Shaping a minibinder against a ribonuclease P protein

At the heart of this site sat a phenylalanine, its ring reaching from a target helix toward both helices of a 65-residue minibinder. The target was the protein component of ribonuclease P from Prevotellaceae. Every structure and binding effect I describe was computed rather than measured, and could be mistaken.

Target sequence: MAAYSFHKRERLCSMKLTDRLFNGAGSLSMAAFPIRMVWIEKEREAQEPPVQIMVSVSKRHFKHAVKRNRVKRQLREAYRLAKLPLMEKIEKTPQRTLLIAFIWLADELYSSAAVASRMEQLLLRLMEKL

Starting binder: QEEELIERIQIDLAILFLEDTIDDLKAELRALKRNGGGSAEEIEDVEEEIEQFEYLLRLYERRAQ

In silico complex, binder last:
Amino acid sequence: MAAYSFHKRERLCSMKLTDRLFNGAGSLSMAAFPIRMVWIEKEREAQEPPVQIMVSVSKRHFKHAVKRNRVKRQLREAYRLAKLPLMEKIEKTPQRTLLIAFIWLADELYSSAAVASRMEQLLLRLMEKL
Amino acid sequence: QEEELIERIQIDLAILFLEDTIDDLKAELRALKRNGGGSAEEIEDVEEEIEQFEYLLRLYERRAQ
Repeated sequence: MAAYSFHKRERLCSMKLTDRLFNGAGSLSMAAFPIRMVWIEKEREAQEPPVQIMVSVSKRHFKHAVKRNRVKRQLREAYRLAKLPLMEKIEKTPQRTLLIAFIWLADELYSSAAVASRMEQLLLRLMEKL
Repeated sequence: QEEELIERIQIDLAILFLEDTIDDLKAELRALKRNGGGSAEEIEDVEEEIEQFEYLLRLYERRAQ
């Protein structure tokens, strides 16, 4: 798969899918402060990955993009390090895809270790609900 | 009452998410226009996507009031 396609596939681009994520039947949410996780399960379309994530850090929390981008990188790295058990579980049901948004809730920065700890907690709890 | 609280939390989360998404798309649009590599079709596609997300944001903002 080409690199440009990878970015587009992993980004939640559809307005309809975004509305489903926050307003649709089957939309679920949990938090491990300062991270809120919102997700839905949907039928997997051809060539769709088993899990697609988005990370969101609002200007309301940090006015400077450097801080927002630092937090986004922390979230993506924490997910990358913790994702394997979730990926393996979802691949056992090849007809399903997870769409997940991780939304930052705090006005301050956290250490990478703290972000990683929260991410692990969220993914463990997510797998218990699957 | 708990169902209403949950709905309000999701509306607030949606607003945060949509604002960030729109910001990212606007940054993408600026890059396409500046680099000279973005075709008219690519620019129009991103502009339409921004309009769609801005419309959705307005719907959630009204629900938050």

That phenylalanine, target F22, was surrounded by binder L13, A14 and F17 from the first helix and Y60 from the second. Along the first helix, binder E19, D20, D23 and D24 faced the target's positively charged K59, R60 and K72. Each mutant was built on the running best, initially this starting binder.

1. Q to Y at position 10, with F to S at position 53, likely disfavored complex formation. The tyrosine reached target G24 and S29 and hydrogen-bonded to nearby backbone. On the second helix, serine gave up most of the phenylalanine's contact with target C13, S14, M15 and T18. I suspect that lost packing, though the mutations were not separated.

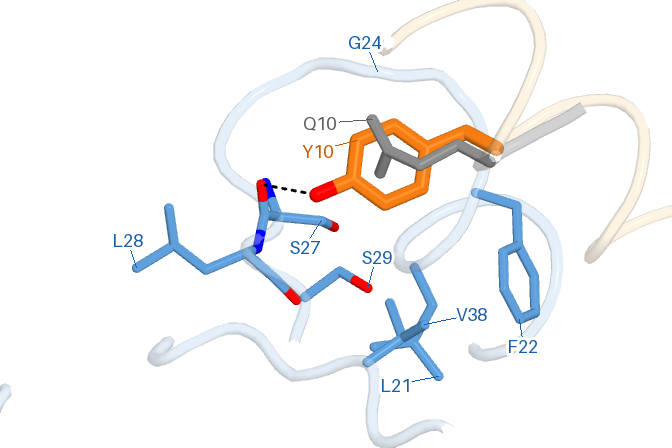
Q to Y at position 10 near target F22, S27 and S29, with the old side chain gray, the new one orange and target residues blue. Throughout, dashed lines are the polar contacts of just the one model drawn; the discussion ignores those that don't recur across predictions.

2. Next came E to Y at position 19 and D to H at position 23, predicted to bind far more weakly than the running best. Both acids had formed salt bridges, to target R60 and K59 respectively. The mutant could not be placed reliably, perhaps because both negative charges vanished together.

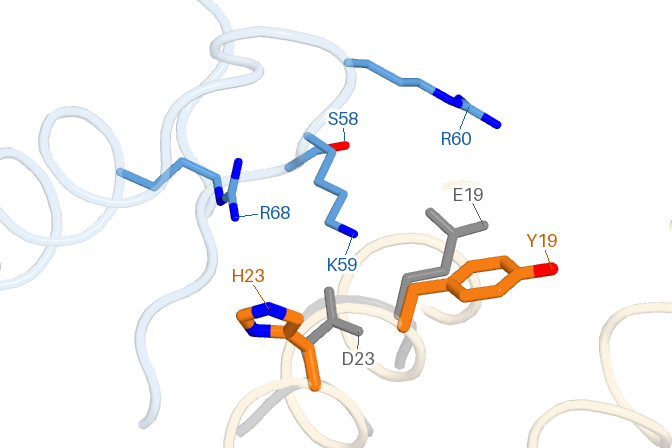
E to Y at position 19 and D to H at position 23, beside target K59 and R60.

3. I'd call D to E at position 23 neutral for predicted binding. The longer acid lost its packing against target K59 but kept the salt bridge, suggesting that either length would serve.

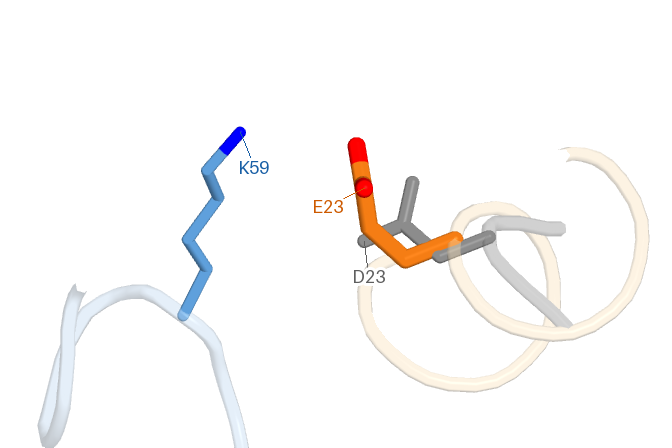
D to E at position 23, with target K59.

4. I to D at position 9, with E to Y at position 19, yielded a binder expected to grip less firmly than the running best. A light touch on target R36 and the salt bridge to target R60 disappeared. The binder shifted, bringing its E2 to target K129, and either mutation could have been responsible.

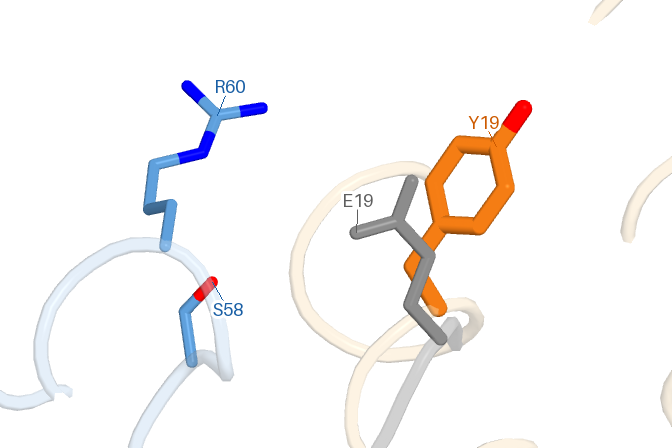
E to Y at position 19, near target S58 and R60.

5. The binder with A to K at position 14 and R to K at position 63 was a far weaker predicted hit than the running best. The alanine had rested against target F22, and the arginine had hydrogen-bonded to target N23. No dependable arrangement emerged. A long lysine may have crowded the target's ring, but this pair could not establish that.

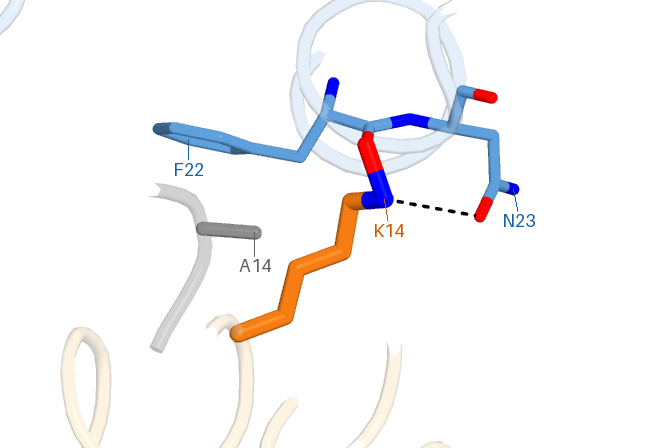
A to K at position 14, beside target F22 and N23.

6. According to the model, L to S at position 56 likely diminished binding. This second-helix leucine had covered target M15, T18 and D19, whereas serine made no lasting contact. A small polar group presumably could not replace that hydrophobic cover. Elsewhere, binder E19 gained a hydrogen bond to target S58, while binder D20 lost its bond to target S56.

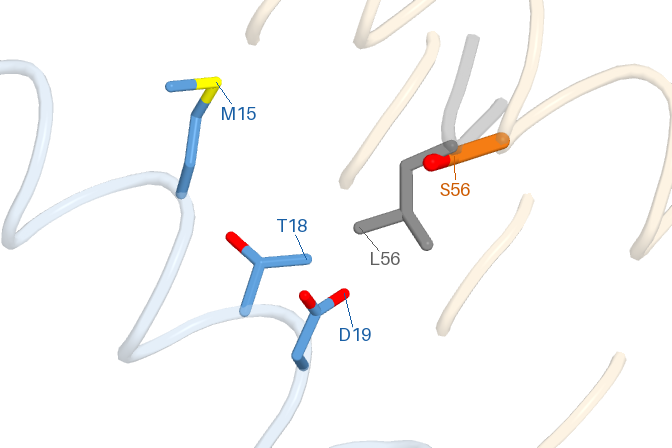
L to S at position 56, with target M15, T18 and D19.

7. Q to F at position 10, with D to E at position 23, likely left complex formation unaffected. The ring traded a hydrogen bond to target S27 for broad contact that included target F22, L28 and V38, while the glutamate only grazed target K59. Since that glutamate had been neutral alone, the extra aromatic packing apparently brought little net benefit.

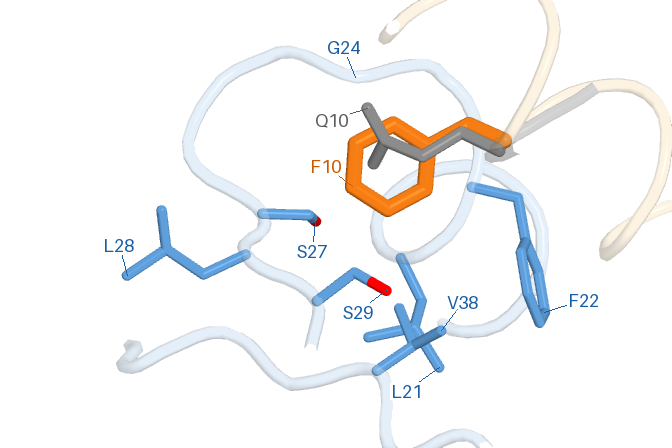
Q to F at position 10, among target F22, S27, L28 and V38.

8. With E to K at position 28 and Q to S at position 52, the binder was computed to bind about as strongly as the running best. The lysine lost a faint contact with target R11, and the shorter serine largely withdrew from target M15. Both original contacts therefore seemed dispensable.

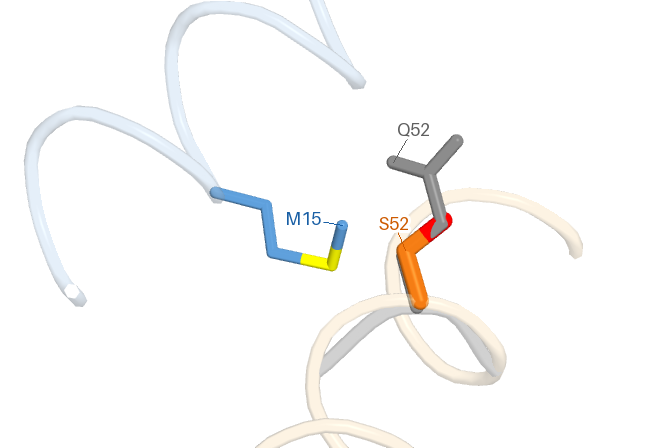
Q to S at position 52 near target M15, with the old binder overlaid on the new pose.

9. I'd call I to Y at position 9 a predicted loser for binding. Isoleucine and tyrosine alike only brushed target R36 from the first helix, so the contacts did not explain the decline.

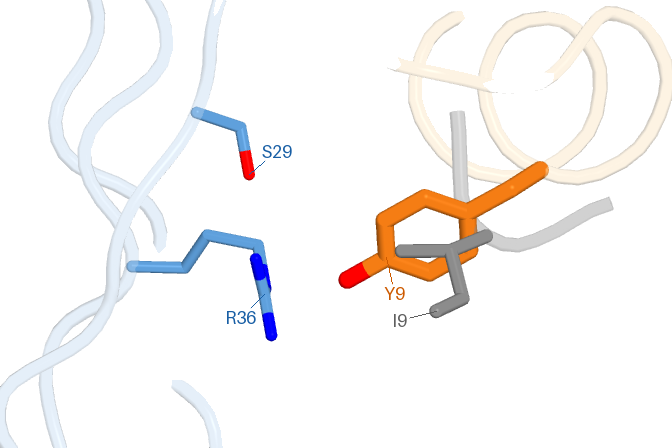
I to Y at position 9, near target S29 and R36.

10. I to E at position 9 gave a looser modelled grip than the running best. Despite its opposite charge, glutamate formed no steady pairing with target R36. The binder shifted, and its Q10 lost the hydrogen bond to target S27. Isoleucine may have helped seat the helix in a way its sparse contact did not reveal.

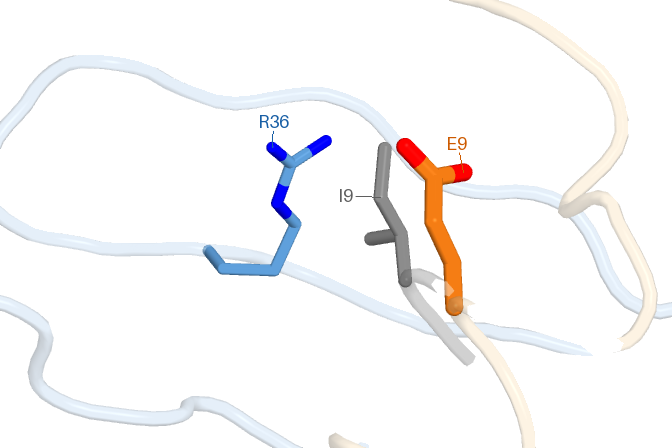
I to E at position 9, with target R36.

11. The binder with E to H at position 19 was a weaker computed hit than the running best. Histidine, usually uncharged, lost the salt bridge to target R60 and found no steady partner. Together with the tyrosine mutants, this isolated mutation suggested that the position needed its negative charge.

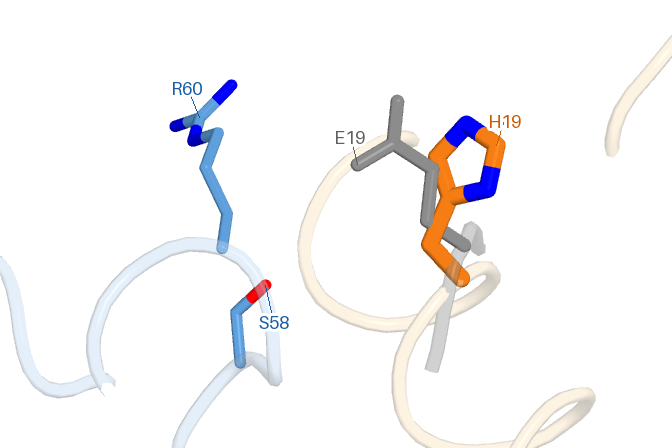
E to H at position 19, beside target S58 and R60.

12. From what the model said, A to G at position 14 likely enhanced binding, and this mutant became the running best. Removing the methyl group left only a glancing contact with target F22, while binder I11 and Y60 gained packing against target N23. Glycine usually costs helix stability, but here it may have let the neighboring residues settle closer to the target.

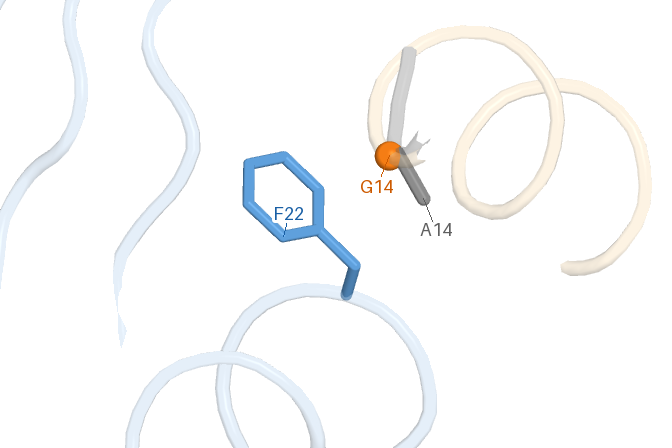
A to G at position 14, facing target F22.

13. Q to M at position 10, with L to M at position 32, likely favored complex formation, and both joined G14 in the running best. Binder M10 exchanged the hydrogen bond to target S27 for nonpolar contact with target F22 and V38, a plausible fit for a flexible hydrophobic chain. Position 32 had no steady target contact before or after, though binder D45 gained contact with target Y4. Neither mutation was tested alone.

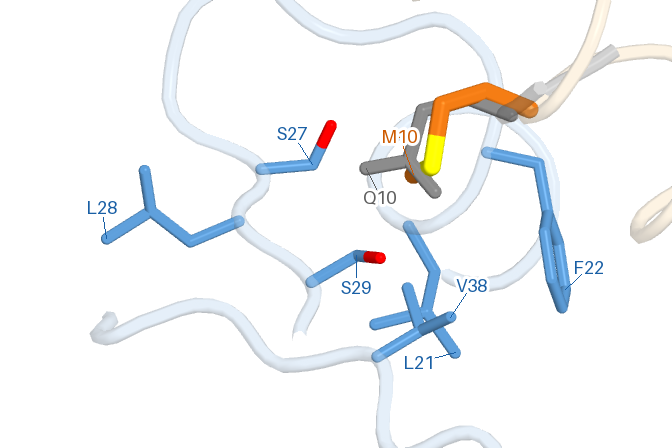
Q to M at position 10, among target F22, S27 and V38.

14. Then came D to P at position 45 and E to D at position 49, predicted to bind about as strongly as the running best. Proline still lay against target Y4 but lost the hydrogen bond to it and the salt bridge to target R11. A helical turn away, binder D49 picked up a bridge to that arginine, possibly compensating.

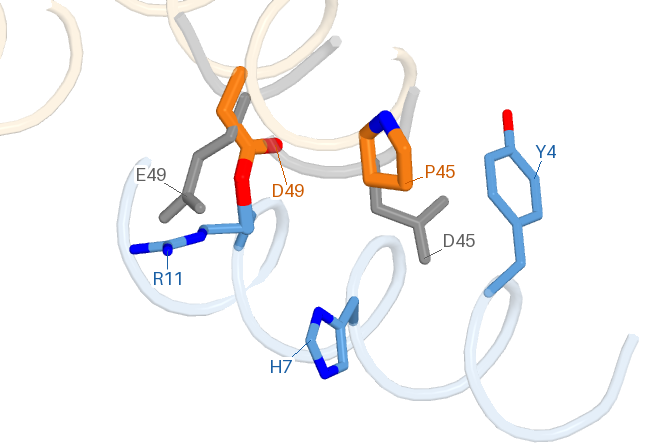
D to P at position 45 and E to D at position 49, near target Y4 and R11.

15. I'd call E to R at position 41, with E to Q at position 49, neutral for modelled binding. These second-helix positions kept their respective contacts with target Y4 and R11. Neither acid had formed a salt bridge in the running best, which may be why altering their charges mattered little.

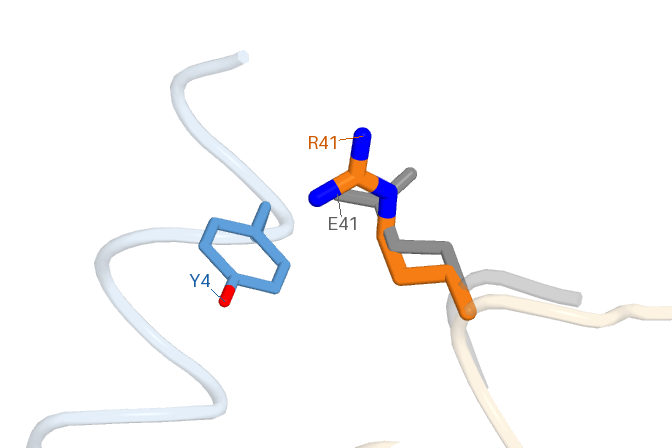
E to R at position 41, beside target Y4.

16. L to D at position 13 yielded a binder predicted to hold the target less firmly than the running best. Aspartate still met target F22, R36 and I103, and even added a salt bridge to the arginine. My reading is that this could not repay the cost of putting a charge among hydrophobic neighbors. Binder M10 also lost target F22, and binder F17 lost target A101.

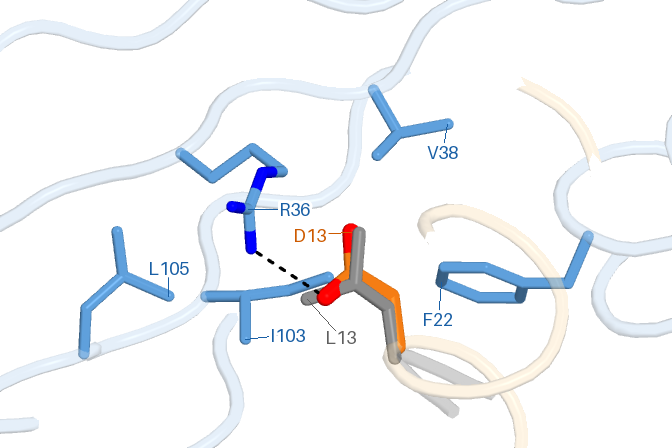
L to D at position 13, among target F22, R36 and I103.

17. The binder with G to D at position 14 was a far weaker predicted hit than the running best. Glycine had just skimmed target F22, and with aspartate no trustworthy placement was found. Taken with the alanine and lysine results, this suggested too little room beside the ring for a larger, charged side chain.

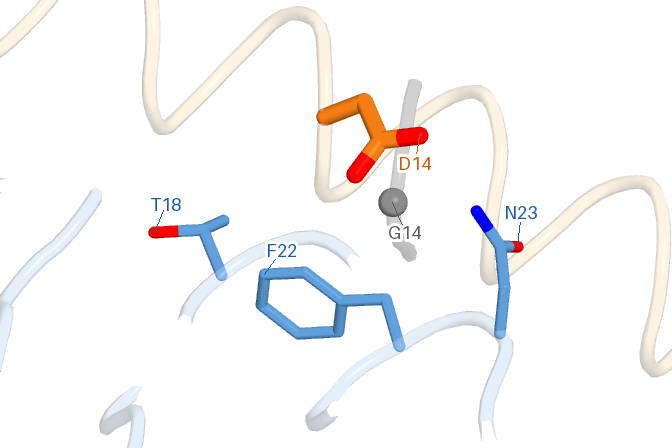
G to D at position 14, near target T18, F22 and N23.

18. By the model's account, E to W at position 48, with Y to W at position 60, likely diminished binding greatly. Position 48 swapped a faint contact with target K8 for another with target L12. Binder W60 stayed against target F22 and N23 but lost tyrosine's hydrogen bond to target D19, and binder I11, F17 and L56 each lost some packing. The bulkier ring may have disturbed the fit, though either tryptophan could have contributed.

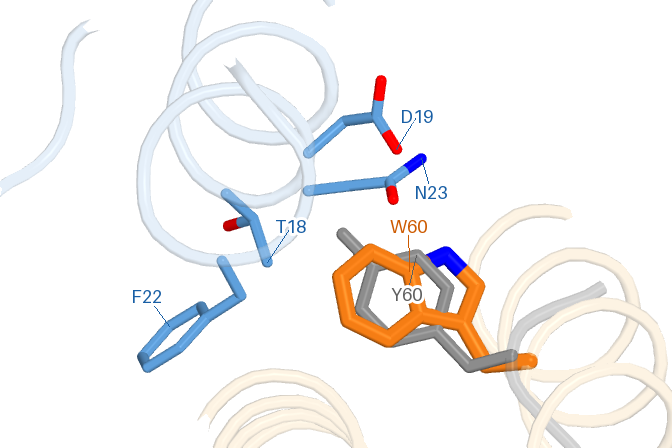
Y to W at position 60, beside target D19, F22 and N23.

The best design overall was mutant 13, carrying Q to M at position 10, A to G at position 14 and L to M at position 32. It was predicted to bind better than the start, with a confidently modelled interface.

Final binder: QEEELIERIMIDLGILFLEDTIDDLKAELRAMKRNGGGSAEEIEDVEEEIEQFEYLLRLYERRAQ

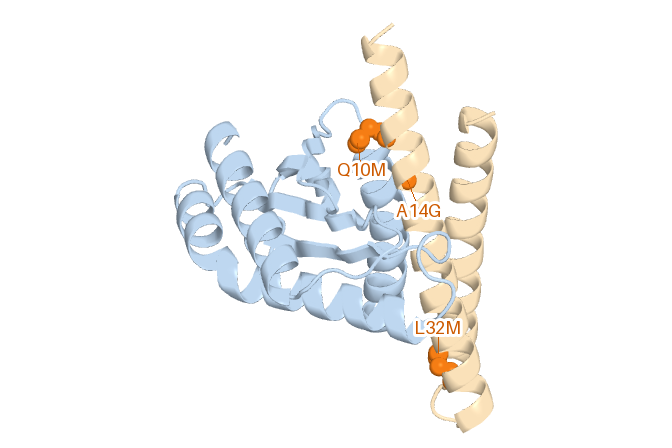
The whole final complex, with the target pale blue, the binder pale orange and side chains that differ from the start as orange spheres.

So what did this target want? Around target F22, the predictions favored hydrophobic packing with room for the ring: leucine at binder position 13, glycine at 14 and methionine at 10, the last tested only alongside M32. On the second helix they favored L56 and, less certainly, F53 and Y60. Binder F17 reached from the target's helix to its strands, but was never varied.

Along the target's basic patch, the predictions favored acids, most clearly binder E19 opposite target R60. Position 23 accepted either acid, while binder D20 and D24 paired with target K72 and went untested. Positions 28, 41, 45, 49 and 52 tolerated the paired mutations tried. The things to avoid, on these predictions, were larger or charged residues at 14, an acid at 13, serine at 56, losing the charge at 19, and replacing I9 with an acid or tyrosine.